Mutating a minibinder against bis(5'-nucleosyl)-tetraphosphatase

The target is the asymmetrical bis(5'-nucleosyl)-tetraphosphatase from the DPANN group.

Target sequence: MERSAGMVLFRERNGKREYLLLHYNYKSEYWGLAKGLIEKDESEEDTALRETKEETGLEKIEFVNGFKNKIGYFLKREEKVIYKEVIWFLGKVSDENDGKVSEEHDKLGWFSYEETLKMMKFKKDRSMVVKAEKFLKNK

Starting minibinder, 77 residues: DEEEEFDEDFLVLTREQAEEAIQILIKDGIIDKDIAELLYNLLRKIKGDKIHFQIEIEEIYNGEYEFYFKFKPYRPQ

Here is the predicted structure of the unmutated complex.
Amino acid sequence: MERSAGMVLFRERNGKREYLLLHYNYKSEYWGLAKGLIEKDESEEDTALRETKEETGLEKIEFVNGFKNKIGYFLKREEKVIYKEVIWFLGKVSDENDGKVSEEHDKLGWFSYEETLKMMKFKKDRSMVVKAEKFLKNK
Amino acid sequence: DEEEEFDEDFLVLTREQAEEAIQILIKDGIIDKDIAELLYNLLRKIKGDKIHFQIEIEEIYNGEYEFYFKFKPYRPQ
């Protein structure tokens, strides 16, 4: 089993909520969310914060209480099946800058909820933004 | 993940790989043997040596769990 943690990241600007997406260009091109492998003796929360800082440079992040979602699914890696779990948190970003991608990604962007629904290729990632928007509207 | 390839959120697996995936879920305590046998029986009904394989297990934020699966014959175009 492989375990990762990440965050749905959002901010409020000019009365509008925006979500952060990262552009991945591996075997296929897609927009997704910041996440990474949980390291030995590292908490899920610390992993999510560390990966966010590493991938985006953003550091002023507040966890939204009560949002924690786990999804499990299979990967195929070198003809082997691997079960992966991802723990998703929700984070409010108060950094004044937009962030900057690491050299492993080619760009990031801040998008409205409706834009994220059109841009995100994978249902499992897109569903986390849907859950985040619903959660935030019910607060 | 650079080594991961997704198309419509599913994998193309051999029967052996699909059965191994179910064994991983048993070994990790995610499903019991009764659920595993159900999944094996469904896999046996799929024709061909390769399978469109999707299993997702989600913990919904209100404490509910959702188990989703889809198995289809692989038909290259």
């Amino acid at each position: 089993m492989e375990r990762s943690a990440g965050m749905v990241l959002f901010r409020e600007r000019n009365g509008k909520r925006e979500y952060l997406l990262l552009h991945y260009n591996y075997k296929s091109e897609y927009w997704g969310l910041a996440k990474g492998l949980i390291e030995k003796d590292e908490s899920e929360e610390d992993t999510a914060l560390r990966e966010t800082k590493e991938e985006t440079g953003l550091e002023k992040i507040e966890f939204v209480n009560g949002f924690k979602n786990k999804i499990g699914y299979f990967l195929k890696r070198e003809e082997k099946v691997i079960y992966k779990e991802v723990i998703w948190f929700l984070g409010k970003v108060s950094d004044e800058n937009d962030g900057k991608v690491s050299e492993e990604h080619d760009k990031l962007g801040w998008f409205s909820y409706e834009e994220t629904l059109k841009m995100m290729k994978f249902k499992k990632d897109r569903s986390m933004v849907v859950k985040a928007e619903k959660f935030l509207k019910n607060k | 993940d650079e080594e991961e390839e997704f198309d419509e959120d599913f994998l193309v697996l051999t029967r052996e790989q699909a059965e191994e995936a179910i064994q991983i879920l048993i070994k990790d305590g995610i499903i019991d043997k009764d659920i595993a046998e159900l999944l094996y029986n469904l896999l046996r009904k799929i024709k061909g040596d390769k399978i469109h394989f999707q299993i997702e297990i989600e913990e919904i934020y209100n404490g509910e769990y959702e188990f989703y699966f889809k198995f289809k014959p692989y038909r290259p175009q």

All structures and effects on binding described here are computed predictions, not measurements.

Round 1 tries E2D. Its predicted effect on binding, judged against the reference (the best design so far, here the starting one), is neutral. In a binder loop, Glu2 rests against target Tyr26, whereas the shorter Asp has no stable partner. That contact appears dispensable, and the reference stays.

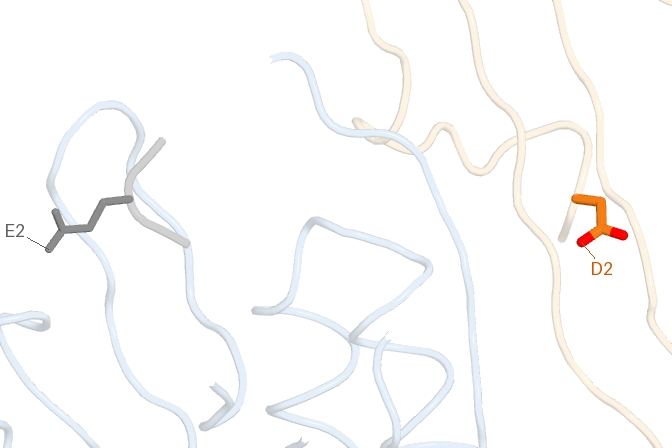
E2D, with the old side chain in gray and the new in orange; target residues, blue in close-ups, are too distant to be drawn here. Dashes in these pictures mark polar contacts in a single prediction; the text follows the consensus of the predictions, so the two can differ.

In round 2, the binder carrying F6W is computed to bind comparably to the reference. Loop residue Phe6 only grazes target Lys121 and Phe122, while the larger Trp lies against Lys118, Met120 and Lys121. The pose shifts, and binder Glu58 meets target Ile71. The added contact brings no clear benefit, so Phe stays.

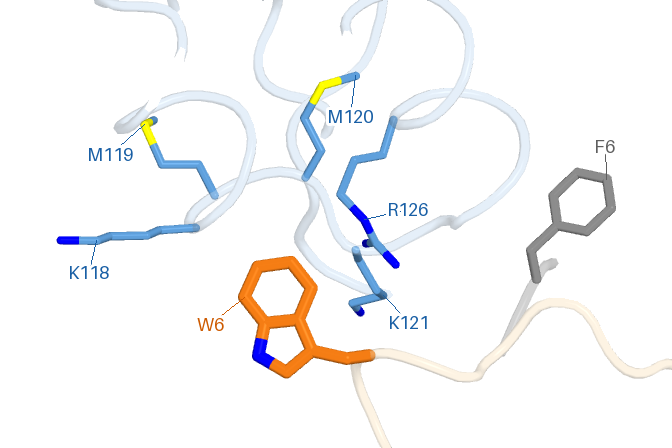
F6W near target Lys118, Met120 and Lys121, with the old binder overlaid on the new pose.

Round 3, E56M, is predicted to be favorable. On the binder's second strand, Glu56 only skims target Ile71, Gly72, Tyr73 and Lys124. Met settles against target Lys123 and Lys124, the pose shifts, and binder Glu58 gains contact with target Ile71. Lysine has a long hydrocarbon stem beneath its charge, which may explain why a flexible nonpolar residue does better here than an acid. E56M becomes the reference.

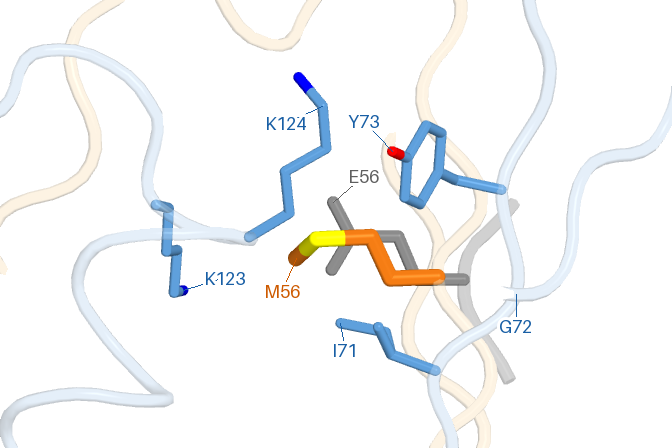
E56M with target Ile71, Gly72, Tyr73, Lys123 and Lys124.

In round 4, A21Y is expected to weaken the complex greatly. Ala21, on the binder's first helix, sits against target Phe74, and with Tyr the binder cannot be placed reliably. The likely cause is that a space suited to a methyl group cannot take an aromatic ring. The mutation is dropped.

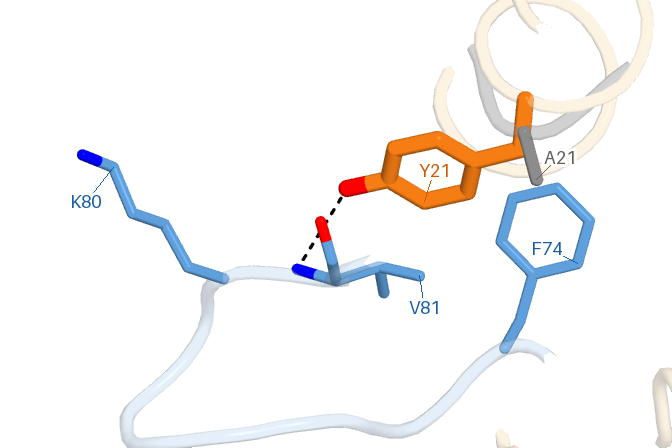
A21Y with target Phe74, Lys80 and Val81.

In round 5, predicted binding by the Y65W variant resembles that of the reference. On the binder's third strand, Trp turns the glancing contact of Tyr65 with target Lys70 into a fuller one, and binder Tyr68 gains a hydrogen bond to target Lys123. These gains do not translate into an advantage, and Tyr65 stays.

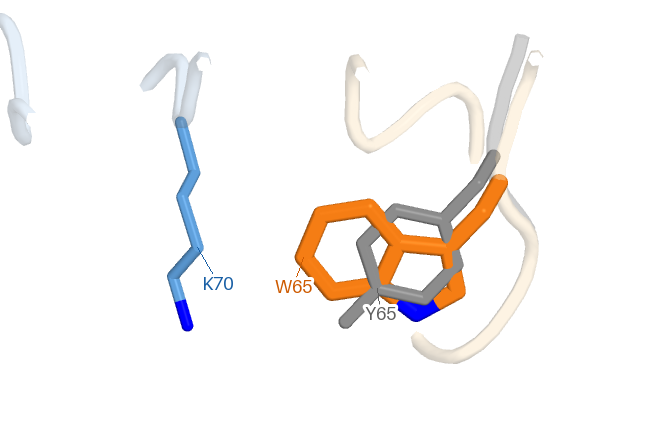
Y65W beside target Lys70.

Round 6 tries I30R, and the predicted effect is an improvement. Both side chains at this loop position lean on target Tyr83, but Arg also forms a salt bridge with target Glu85. Elsewhere, binder Glu58 gains a hydrogen bond to target Ser127 and contact with Met128, and binder Ile60 reaches target Lys131. Binder Ile55 and Ile57 ease off target Phe74 and Tyr83, respectively. A polar residue that still covers Tyr83 may suit this spot beside an acid, though the distant adjustments could also contribute. The reference is now E56M/I30R.

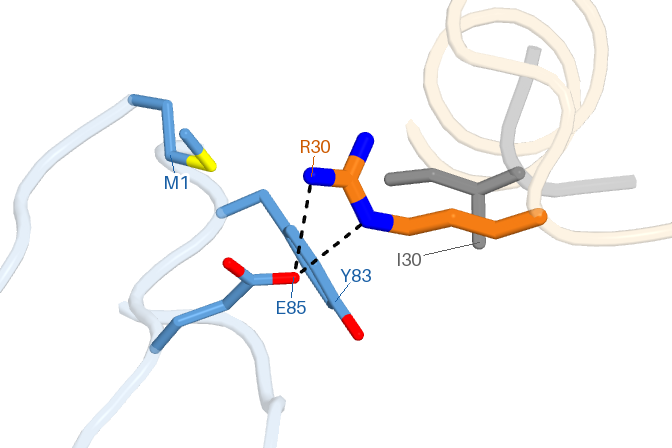
I30R with target Met1, Tyr83 and Glu85.

In round 7, the binder carrying F6H is modelled to bind about as well as the reference. Phe6 has no lasting target contact in the current reference, while His donates or accepts hydrogen bonds and forms one with target Arg126. A bond from a loop that is probably exposed to water may be worth little. It is not carried forward.

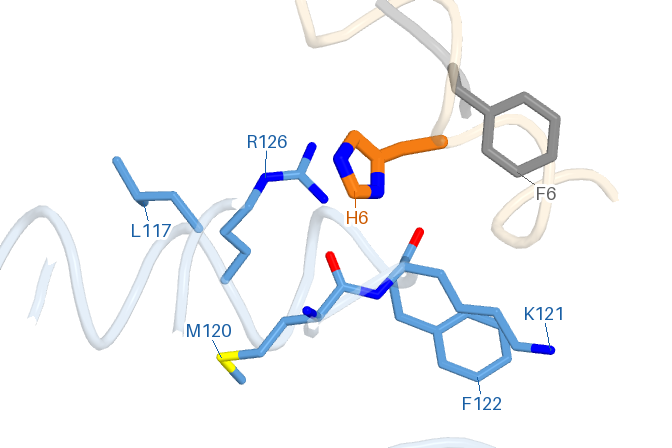
F6H with target Leu117, Met120, Lys121, Phe122 and Arg126.

Round 8, Y61V, comes out unfavorable in the prediction. Tyr61, in the loop after the second strand, nestles against target Phe67, Lys131 and Phe135, and its backbone hydrogen bonds to target Asn69. Val keeps none of this. Binder Glu58 also loses target Met128, and binder Ile60 and Glu66 lose their contact and salt bridge with target Lys131. The large ring seems to anchor this end of the interface, and it stays.

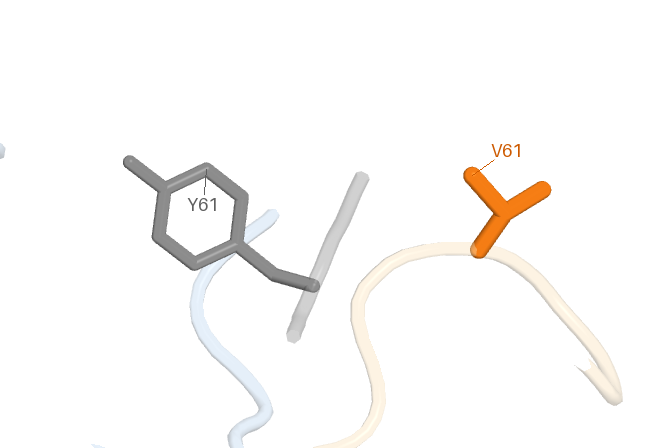
Y61V with the old binder overlaid on the new pose and no target residue near enough to draw.

In round 9, I55K is expected to weaken the complex severely. Ile55, on the second strand, makes only light contact with target Gly72, Tyr73 and Phe74. Lys makes no stable contact, and the binder adopts a different pose. Such light contacts hardly explain so large a loss; perhaps a charge is poorly tolerated near target Phe74, or Ile supports the binder's own fold. Ile is retained.

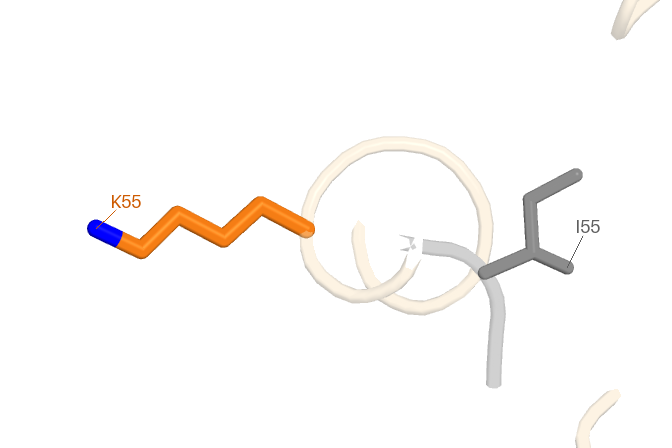
I55K with the old binder overlaid on the new pose and no target residue near enough to draw.

In round 10, computed binding by the E8Q variant is similar to that of the reference. Glu and Gln at this loop position both lie against target Lys121 and Phe122, and Gln adds a hydrogen bond between its backbone and that of Lys121. Binder Phe6 picks up target Met120 and Lys121, and binder Asp7 forms a salt bridge with target Arg126. The charge at position 8 seems unnecessary, but the reference stands.

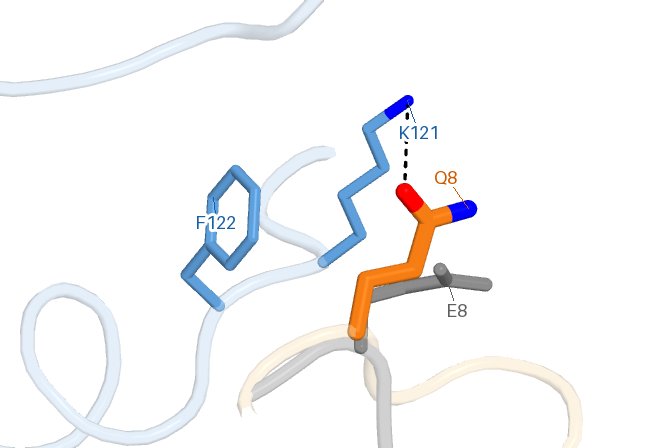
E8Q with target Lys121 and Phe122.

Round 11 tries F6Q, whose predicted effect is neutral. Gln just brushes target Lys121, where Phe had no steady partner, and is not adopted. With Phe, Trp, His and Gln all comparable, binder position 6 appears to contribute little.

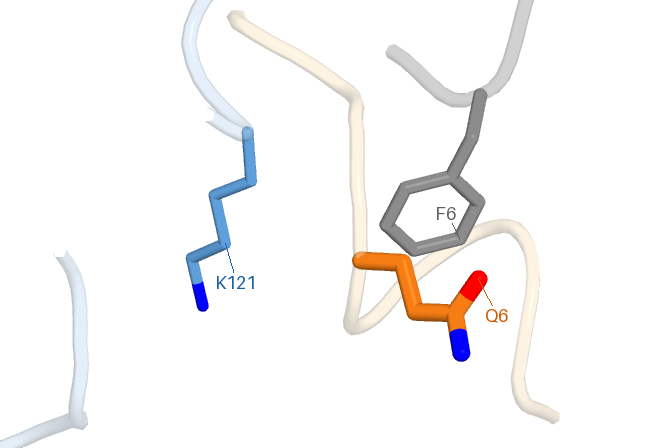
F6Q near target Lys121, with the old binder overlaid on the new pose.

In round 12, the binder carrying A21L is computed to bind far less favorably than the reference. The contact of Ala21 with target Phe74 gives way to a complex with no dependable arrangement. Leu is nonpolar and should suit a phenyl ring chemically, so size is the probable trouble. Ala stays.

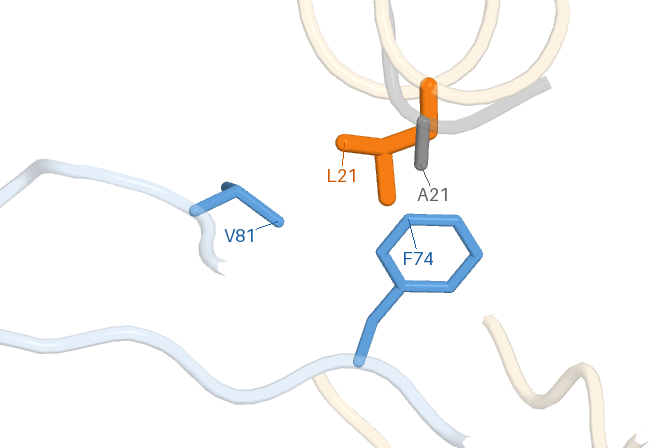
A21L with target Phe74 and Val81.

Round 13, A21I, is predicted to be strongly unfavorable. Ile keeps target Phe74 and adds Val81, and binder Ile57 regains target Tyr83. However, binder Leu13 and Glu20 both lose target Val81, and binder Gln17 loses a hydrogen bond to target Glu79. The extra bulk plausibly wedges the helix away from its other partners, consistent with the Tyr and Leu results. Ile is rejected too.

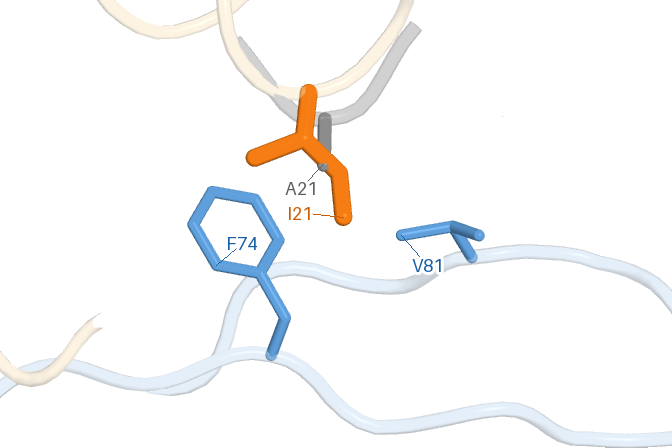
A21I with target Phe74 and Val81.

In round 14, Q17M is expected to weaken the complex. Gln17, on the first helix, hydrogen bonds to both the backbone and side chain of target Glu79. Met touches target Lys76 and Glu79 but cannot replace those bonds. Binder Leu13 gains target Lys76, while binder Glu58 loses its bond to target Ser127, and binder Ile60 and Tyr61 lose target Lys131. The amide probably helps hold the binder in register, and Gln is kept.

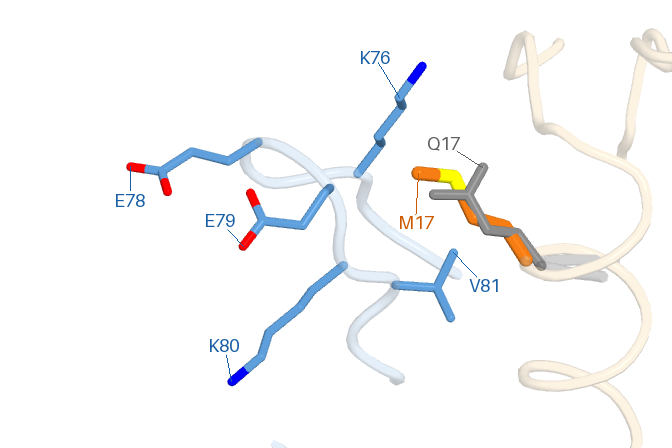
Q17M with target Lys76, Glu78, Glu79, Lys80 and Val81.

In round 15, modelled binding by the R30H variant resembles that of the reference. His still rests on target Tyr83 but lacks the salt bridge to target Glu85. This suggests that the bridge alone does not explain the gain in round 6, and that a polar side chain able to cover Tyr83 is enough. Arg remains.

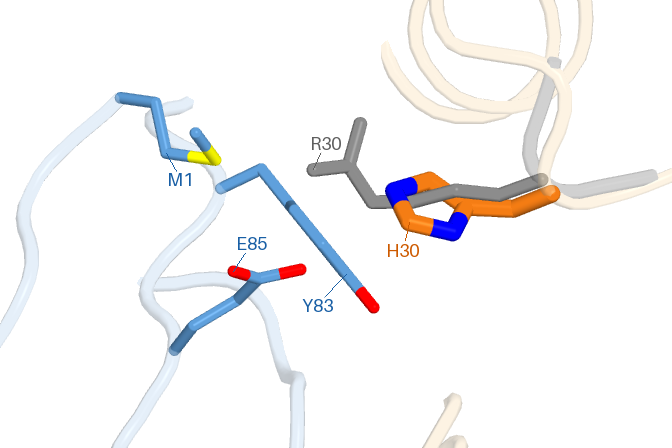
R30H with target Met1, Tyr83 and Glu85.

Round 16 tries I60V, and its computed effect is neutral. Both residues contact target Lys131 from the second strand, and binder Leu13 gains contact with target Lys76. Val is also branched and well suited to a strand, so the missing carbon seems unimportant. The reference is unchanged.

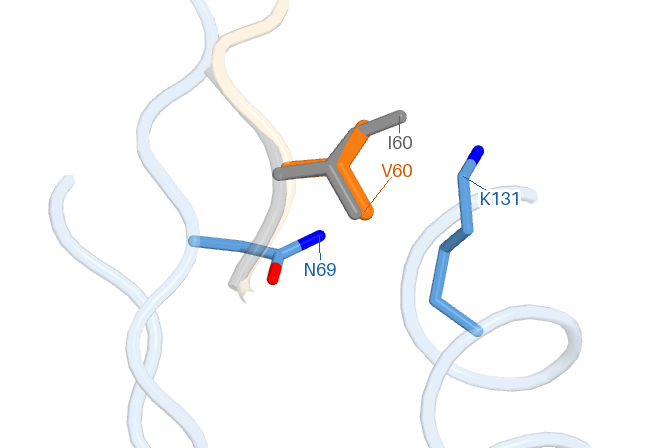
I60V with target Asn69 and Lys131.

In round 17, the binder carrying E8F is predicted to bind comparably to the reference. Phe lies against target Lys121 and Phe122, as Glu does. Binder Asp7 and Gln54 gain a salt bridge and a hydrogen bond, respectively, with target Lys123, while binder Glu58 loses its bond to target Ser127. Position 8 apparently accepts acidic, amide and aromatic side chains alike, and Glu stays.

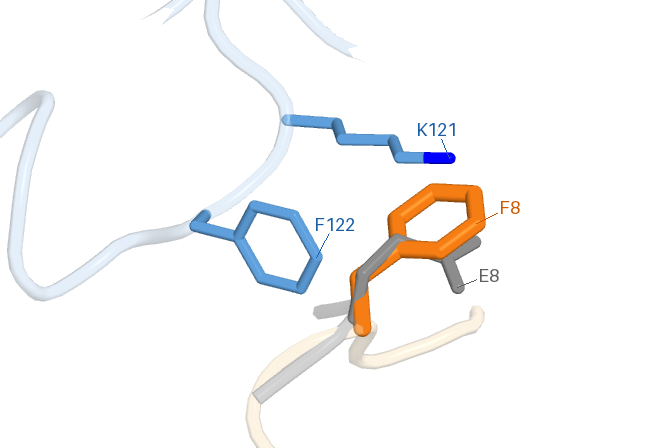
E8F with target Lys121 and Phe122.

The best design overall is E56M/I30R, which has a confidently modelled interface and is predicted to bind far better than the starting minibinder.

Final sequence: DEEEEFDEDFLVLTREQAEEAIQILIKDGRIDKDIAELLYNLLRKIKGDKIHFQIMIEEIYNGEYEFYFKFKPYRPQ

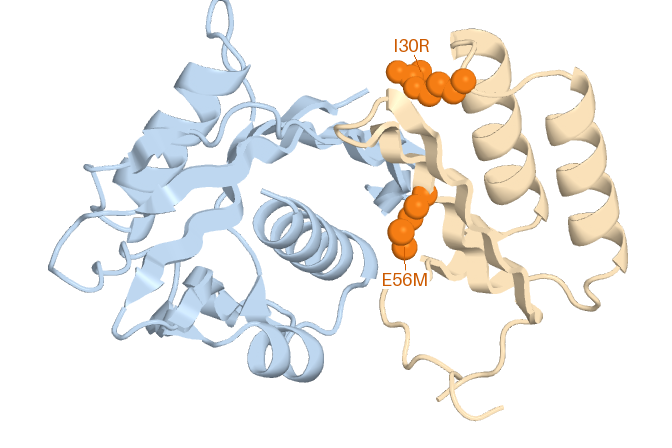
The whole final complex, with the target in pale blue, the binder in pale orange, and the side chains of binder Met56 and Arg30 as orange spheres.

The predictions favor a binder that surrounds target Phe74 with nonpolar side chains, here Leu11, Ala21, Ile24, Leu25 and Phe53, and pairs its backbone at Ile57 and Glu59 with target Gly72 and Lys70. Binder acids meet target lysines in the model (Asp9 with Lys124, Glu59 with Lys70, Glu58 and Glu66 with Lys131), though no mutation tests these pairs directly.

Among the binder positions tested, the predictions favor a small residue at 21, a hydrogen-bonding amide at 17 for target Glu79, nonpolar Ile at 55, and a large aromatic at 61 for target Phe67 and Phe135. They also prefer Met at 56, along target Lys123 and Lys124, and a polar residue such as Arg or His at 30, against target Tyr83. They disfavor bulk at 21, Lys at 55, removing the amide at 17 and shrinking the ring at 61. The substitutions tried at 2, 6, 8, 60 and 65 make little predicted difference, even when they add contacts.